# Nanobody mutations at the surface of proteasome assembly chaperone 3

The nanobody in this study covers a β-sheet surface of proteasome assembly chaperone 3 from stony corals (Scleractinia), along with the neighboring loops. The strands offer a hydrophobic patch of phenylalanine, isoleucine, leucine and methionine, accompanied by polar and charged side chains.

Target sequence: MAGQTVKTRQTAAIIEGTHTEVFCSAYQDRIFLIVSQFEKIGTLVSVNRMSPTESSSKREAQTFNTRILMGSDKEIWHVYAKQIGALINKHASKPVLLGIALKKHSPQILQQILKLLETNRVW

Starting nanobody sequence: QVQLQESGGGSVQAGGSLRLSCVASGSTSSLFLMDWYRQAPGKQRELVAGILNVGIAMYGDFVKGRFTISRDNAKNTVYLQMDSLKPEDTAVYYCAALSLSPRLIKSNYWGHGTQVTVSS

Structure prediction before any mutation:
Amino acid sequence: MAGQTVKTRQTAAIIEGTHTEVFCSAYQDRIFLIVSQFEKIGTLVSVNRMSPTESSSKREAQTFNTRILMGSDKEIWHVYAKQIGALINKHASKPVLLGIALKKHSPQILQQILKLLETNRVW
Amino acid sequence: QVQLQESGGGSVQAGGSLRLSCVASGSTSSLFLMDWYRQAPGKQRELVAGILNVGIAMYGDFVKGRFTISRDNAKNTVYLQMDSLKPEDTAVYYCAALSLSPRLIKSNYWGHGTQVTVSS
């Protein structure tokens, strides 16, 4: 069966009491992701892997360049983007374009987002 | 609720150009992504290009700079400019749209497709 490749997935969950939508789409040149609680794509962040050191995969979150393309340039979006980049790099070496629109942010919310992305990956 | 209407397909000689159009109508305010796919006979449907409602374009590796996706917000239309066409680009090209909505229904809207034929 030629149905093993999943290019696009959309799902939702309640994270800390808030309806959260996740959309994942795999393009050849990047992974496009949306994590949204506002029915919009929110802040748009470009995530690119730097040349990682061969000595440690545990520093992959620190080896990503992140840049705000649209929206507020807040440090928290860079933190989320780097963690999401690290998650994807475990399975695929592609740039990420992330849309993120959250009502709240915390380490606990980030961990739940990462789990939701991993169970619905298209990479 | 959302209707997609493709146009601009046809026959062209190798090396030629075509511009495909996709007009979206209906409840379009929640659309965030418009994609072009193509499907040649006997092959799987493949993603060609996509464009966000904010204008950021994304491409499949088959296009290699030959195709350009764009949008005209005043006309609610997405375009695929296809240059340097090759016989292997012969396929039915489909417009697809995705929305973020409160119900998060898997709202993949598809057009009926437009035939592109490239002769050598």

Residues are numbered sequentially along each chain, without an antibody numbering scheme. All structures here are predictions, and every verdict on binding comes from scoring their interfaces rather than from experiment. Each variant is made from the baseline, the best design up to that point, and compared with it.

## Y59E

What happens when Tyr59 in the binder's CDR2 becomes glutamate?

Result: Computed binding goes up, and Y59E joins the baseline. Tyr59 only grazes target Tyr27, Gln28 and Asp29. Glu59 makes a backbone-to-backbone hydrogen bond with target Gln28 and a backbone hydrogen bond to Asp29. The gain probably reflects a better seating of the main chain against this loop, since the new negative charge would not attract an aspartate.

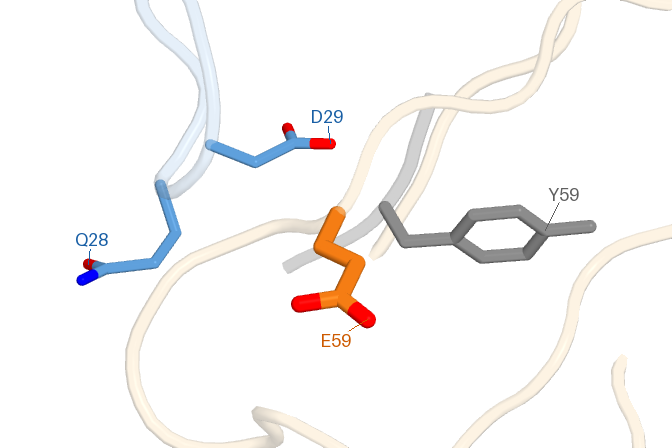
Y59E beside target Gln28 and Asp29, with the old side chain in gray, the new one in orange and target residues in blue. Each close-up shows one of several predicted models, with close polar atoms joined by dashes; some don't hold up in repeat predictions, and the text doesn't count them.

## L33W

How does tryptophan fare in place of Leu33 in CDR1?

Result: L33W is a poorer predicted binder and is set aside. Leu33 rests against target Phe23 and Phe32. Tryptophan keeps both, reaches target Ile34 and hydrogen-bonds to Tyr27. These added contacts do not explain the decline, though the large ring may be awkward to accommodate.

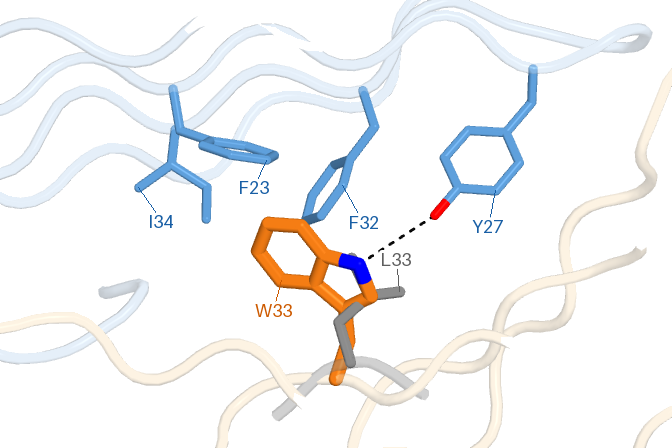
L33W with target Phe23, Tyr27, Phe32 and Ile34.

## I105Y

What does tyrosine do in place of Ile105 in CDR3?

Result: I105Y leaves computed binding about the same, so the baseline stays. Ile105 lies against target Gln10 and forms a backbone hydrogen bond to it, whereas tyrosine finds no lasting partner. That contact appears dispensable in this design.

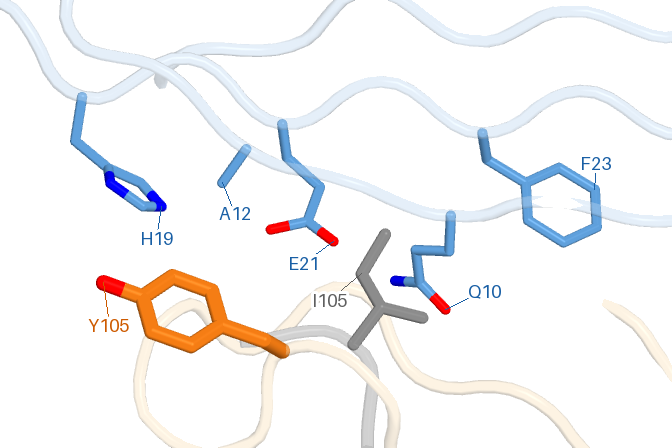
I105Y near target Gln10, Ala12, His19, Glu21 and Phe23.

## L33D

What if the binder's Leu33 becomes aspartate?

Result: L33D is expected to be a much weaker binder and is dropped. The complex can no longer be modelled reliably. Leucine sits against target Phe23 and Phe32, where a carboxylate would probably pay heavily for shedding its water.

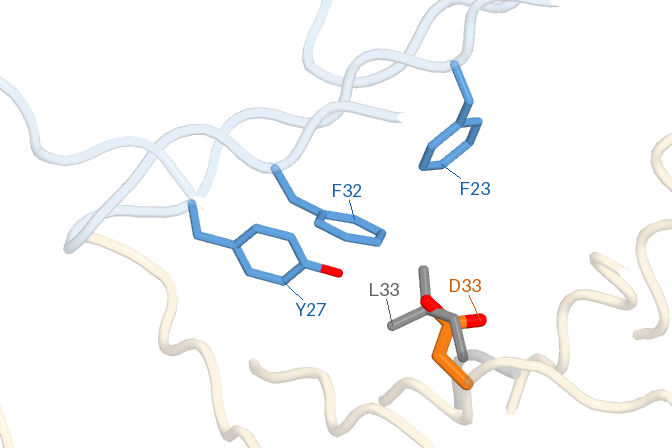
L33D laid onto the baseline pose, with target Phe23, Tyr27 and Phe32.

## G50S

How does the design respond to serine in place of Gly50 in CDR2?

Result: Computed binding goes down sharply with G50S, and glycine stays. Gly50 makes only slight contact with target Tyr27, while serine presses against it and forms a hydrogen bond. However, the pose shifts, and the binder loses the packing of Leu33 against target Phe23, the Asp35 hydrogen bond to target Tyr27 and the Asp61 salt bridge to target Lys7. Glycine seems to leave room that the tyrosine needs.

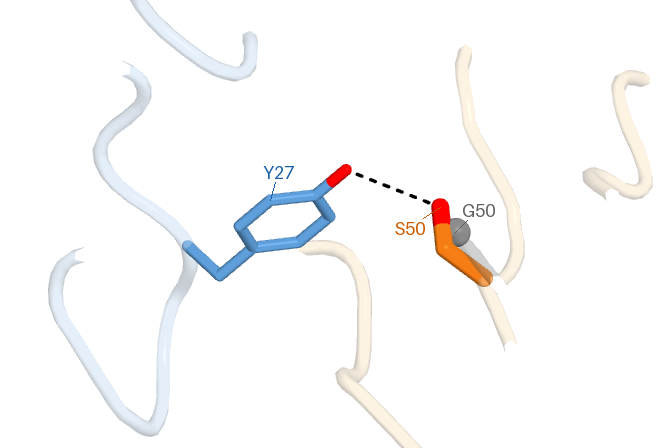
G50S next to target Tyr27.

## G50S+L100P+K106I

What comes of combining G50S with the CDR3 mutations L100P and K106I?

Result: The combination is far inferior by the score and is not kept. Ser50 again engages target Tyr27, and the same Leu33 and Asp35 contacts disappear, along with the bond from Glu59 to target Asp29. Leu100 lies against target Ile34 and Lys40, but proline merely brushes Ile41. Binder position 106 stays marginal either way.

New contacts from binder Glu46, Leu47 and Asp61 to target Thr5, Val6 and Gln28, respectively, do not compensate. G50S alone causes a large drop, so the effects of the other two mutations are unclear.

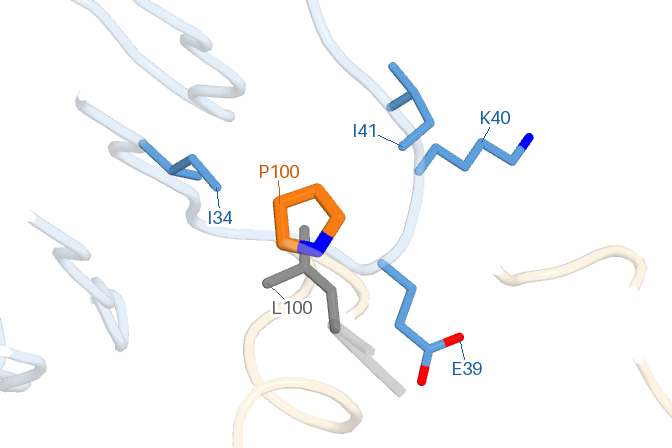
L100P with target Ile34, Glu39, Lys40 and Ile41.

## L33P

How does proline compare with leucine at binder position 33?

Result: L33P is predicted to diminish binding, so leucine remains. Proline keeps the contact with target Phe32 but gives up Phe23, and the binder's own Phe32 loses its contact with target Phe32. Proline's short reach and constrained backbone may both disturb the fit of CDR1.

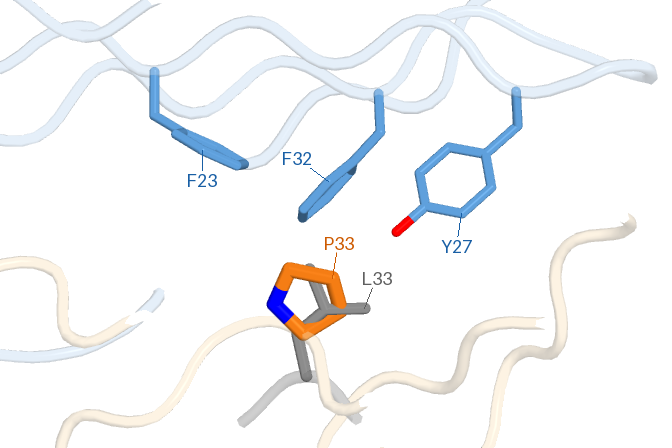
L33P with target Phe23, Tyr27 and Phe32.

## L52A+E59D+R103S

What is the effect of L52A and E59D in CDR2 together with R103S in CDR3?

Result: This variant is expected to be a weaker binder, and the baseline holds. Ala52 loses leucine's contact with target Phe32 and only skims Leu97. Asp59 retains the backbone hydrogen bonds but puts its negative charge close to target Asp29. Ser103 loses arginine's faint contacts with target His19, Glu21 and Glu39.

Binder Val54 and Ile56 gain contacts with target Leu44 and Arg30, respectively. Lost packing and charge repulsion plausibly outweigh these, though neither is tested separately.

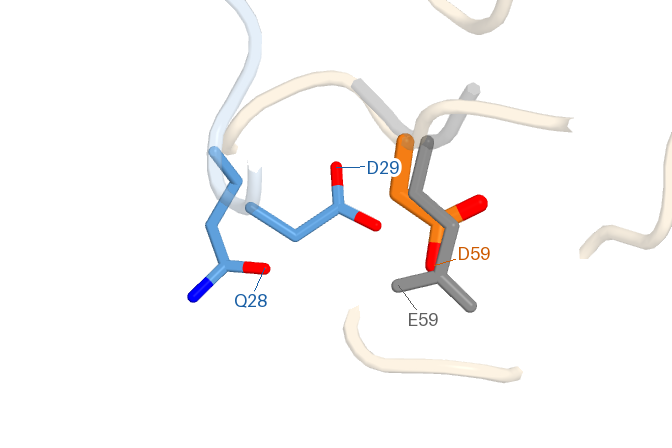
E59D beside target Gln28 and Asp29.

## M58Q+E59N+R103K

Where do M58Q and E59N in CDR2, plus R103K in CDR3, leave the design?

Result: The variant is a much poorer predicted binder and is discarded. It has no dependable placement on the target, so its contacts are unknown. In the baseline, Met58 nestles against target Tyr27, Arg30 and Phe32, Glu59 bonds to the adjacent loop, and Arg103 is peripheral. A polar amide at position 58 is one possible cause, but the mutations are not separated here.

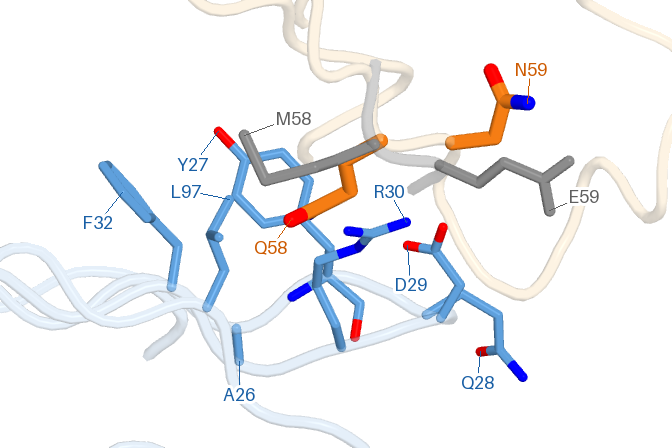
M58Q+E59N laid onto the baseline pose, near target Tyr27, Gln28, Asp29, Arg30 and Phe32.

## M58S

What happens when binder Met58 alone changes to serine?

Result: M58S is predicted to diminish binding greatly, and methionine stays. No reliable binding arrangement emerges. Serine is probably too short and polar to replace a flexible, hydrophobic chain spanning target Tyr27, Arg30 and Phe32.

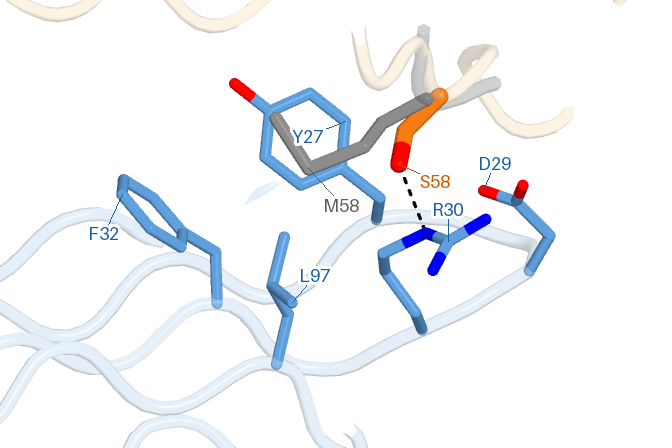
M58S with target Tyr27, Asp29, Arg30, Phe32 and Leu97.

## V54F

How does phenylalanine perform in place of Val54 in CDR2?

Result: By the score V54F is inferior, so valine is retained. Both side chains lean on target Met70, and the larger ring gains no new packing partner. The contacts offer no clear reason for the loss.

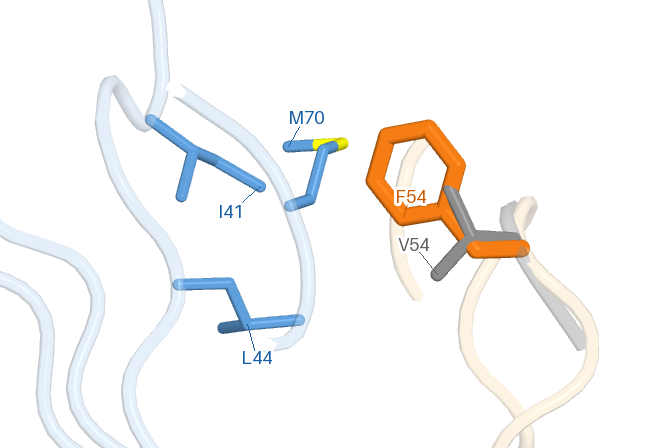
V54F with target Ile41, Leu44 and Met70.

## L104K

What follows from exchanging Leu104 in CDR3 for lysine?

Result: L104K is predicted to boost binding and enters the baseline. Leucine lightly touches target Ala12, His19 and Glu21, and lysine is similarly loose beside Glu21 and Phe38. Elsewhere, binder Leu98 gains packing against target Ile34, Ile105 a backbone hydrogen bond to target Glu21, and Ser107 a hydrogen bond to target Gln10. Binder Val54 and Leu100 release target Met70 and Lys40, respectively.

The benefit may come from CDR3 resettling. A positive charge near target Glu21 could also help, although no salt bridge appears.

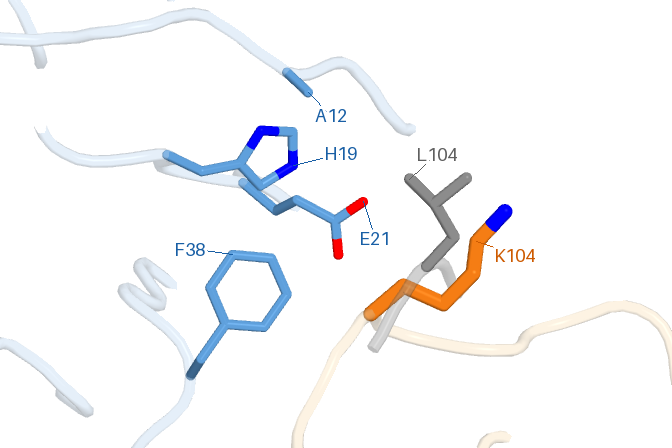
L104K near target Ala12, His19, Glu21 and Phe38.

## M58T

What if threonine occupies binder position 58?

Result: With M58T, computed binding falls steeply, and the baseline keeps Met58. The nanobody's position on the target becomes uncertain. Threonine has a methyl group that serine lacks, yet it probably still cannot fill methionine's place against target Tyr27, Arg30 and Phe32.

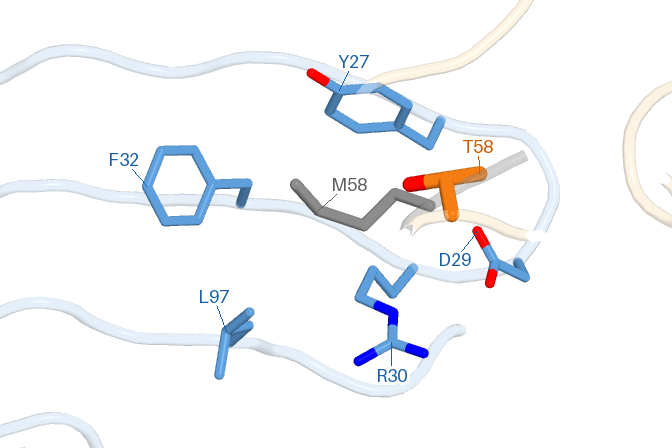
M58T laid onto the baseline pose, with target Tyr27, Asp29, Arg30, Phe32 and Leu97.

## S107W

How does the design fare when Ser107 in CDR3 becomes tryptophan?

Result: S107W is expected to be a weaker binder and is not adopted. It trades serine's hydrogen bond to target Gln10 for contact with Phe23. The small polar residue apparently suits this spot better than added aromatic bulk.

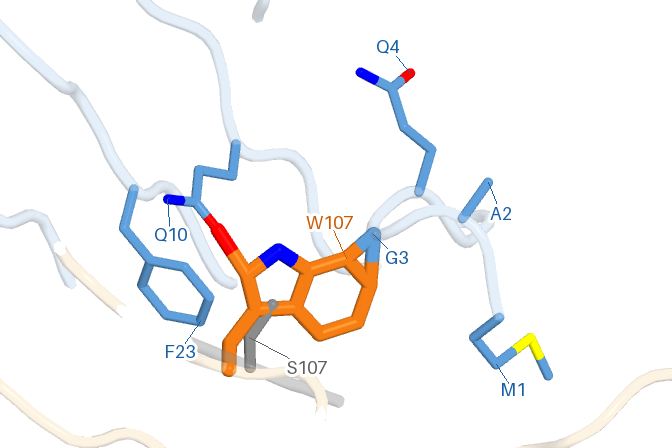
S107W with target Gln10, Phe23 and the N-terminal residues Met1 to Gln4.

## I105P

What does proline do at binder position 105?

Result: Computed binding goes down with I105P, so isoleucine stays. In this baseline, Ile105 makes backbone hydrogen bonds to target Gln10 and Glu21 and lies against both, as well as Ile34. Proline keeps only a glancing contact with Glu21.

Other contacts reshuffle: binder Phe32, Val54 and Leu100 gain target Phe23, Met70 and Ile34, respectively, while Leu98 loses target Ile34 and Leu100 loses target Ile41. Proline lacks a backbone NH and restricts the loop, which may explain the missing bonds.

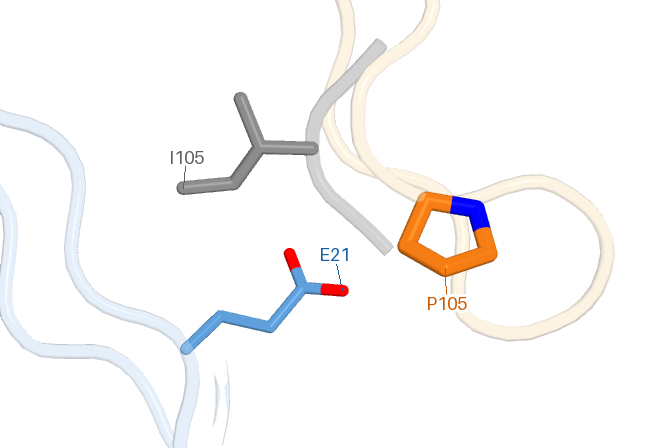
I105P beside target Glu21, with the old binder laid onto the new pose.

## L52V+L98Y+L100F

What comes of L52V in CDR2 together with L98Y and L100F in CDR3?

Result: This variant is a better predicted binder and becomes the baseline. Val52 keeps target Phe32 but releases Leu44. Tyr98 keeps target Phe23 and exchanges Ile34 for Thr8. Where Leu100 rests only on target Ile41, Phe100 also reaches Glu21, Ile34, Glu39 and Lys40.

Binder Phe32 and Val54 regain target Phe23 and Met70, and Ser99 forms a backbone hydrogen bond to target Gln10, while Ile105 loses its backbone bonds. The broad packing of Phe100 is a plausible contributor, but the credit belongs to the mutations as a group.

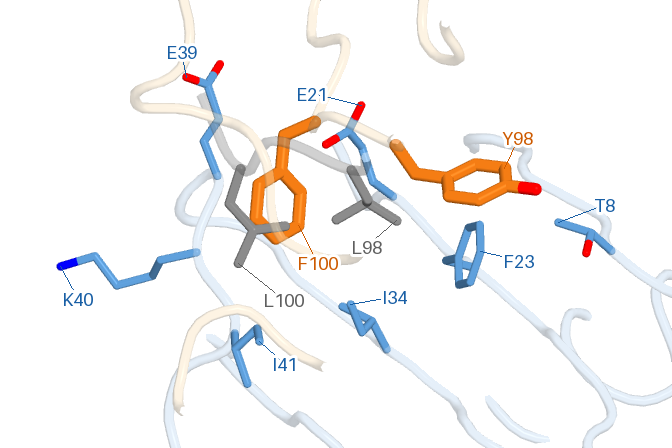
L98Y+L100F with target Thr8, Glu21, Phe23, Ile34, Glu39, Lys40 and Ile41.

## L33I+D35Y+P102R

How do L33I and D35Y in CDR1 work alongside P102R in CDR3?

Result: The variant is far inferior by the score and is left behind. No trustworthy model of the complex is obtained. In the baseline, Leu33 meets target Phe23 and Phe32, Asp35 hydrogen-bonds to target Tyr27, and Pro102 rests on target Glu39. Altered branching, a bulky ring or lost loop rigidity could each be responsible.

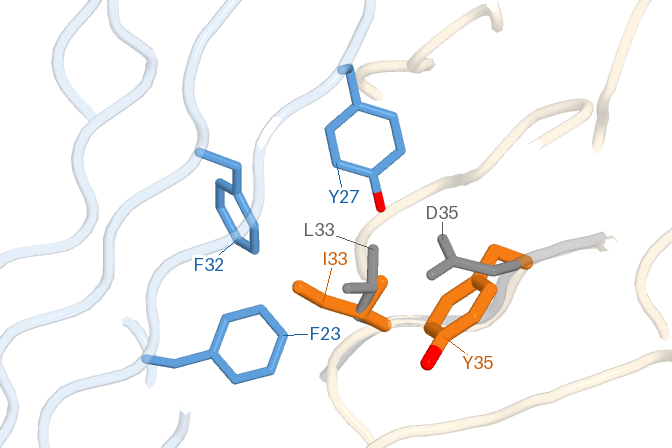
L33I+D35Y laid onto the baseline pose, with target Phe23, Tyr27 and Phe32.

## The final design: L52V+Y59E+L98Y+L100F+L104K

The best design overall combines Y59E, L104K and L52V+L98Y+L100F. It is expected to be a much stronger binder than the starting nanobody, and its interface is modelled with confidence.

Final sequence: QVQLQESGGGSVQAGGSLRLSCVASGSTSSLFLMDWYRQAPGKQRELVAGIVNVGIAMEGDFVKGRFTISRDNAKNTVYLQMDSLKPEDTAVYYCAAYSFSPRKIKSNYWGHGTQVTVSS

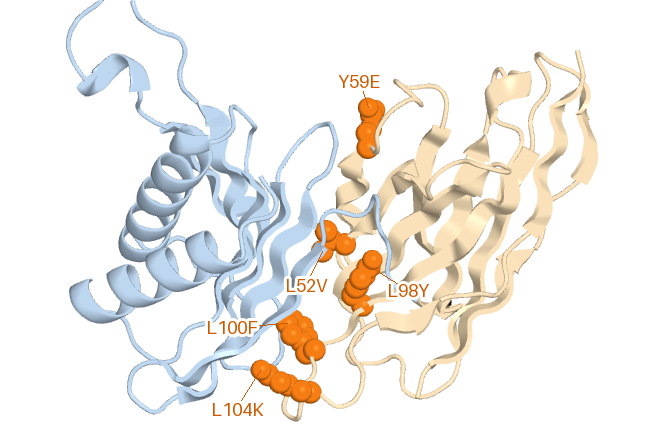
The whole final complex, with the target in pale blue, the binder in pale orange and side chains that differ from the start as orange spheres.

## What does this target want from a binder?

The predictions favor well-fitted hydrophobic cover for target Phe23, Phe32, Ile34 and Ile41. Binder Phe32, Leu33 and Val52 supply it together with the CDR3 aromatics Tyr98 and Phe100, though the last three are supported only as a set. At position 33, leucine outperforms tryptophan, proline and especially aspartate.

Around target Tyr27, the models favor a long, nonpolar methionine at binder position 58, glycine at 50 and an intact hydrogen bond from Asp35. Polar contacts complete the interface: binder Glu59 makes backbone hydrogen bonds with target Gln28 and Asp29, Ser99 and Ser107 bond to target Gln10, and Ser101 bonds to target Glu21. Lysine is preferred to leucine at the peripheral position 104.

The predictions argue against short polar residues at binder position 58, even a small side chain at 50, proline at 33 or 105, and large aromatics at 33, 54 or 107. An extra contact is no guarantee of better computed binding, particularly when it displaces those already in place.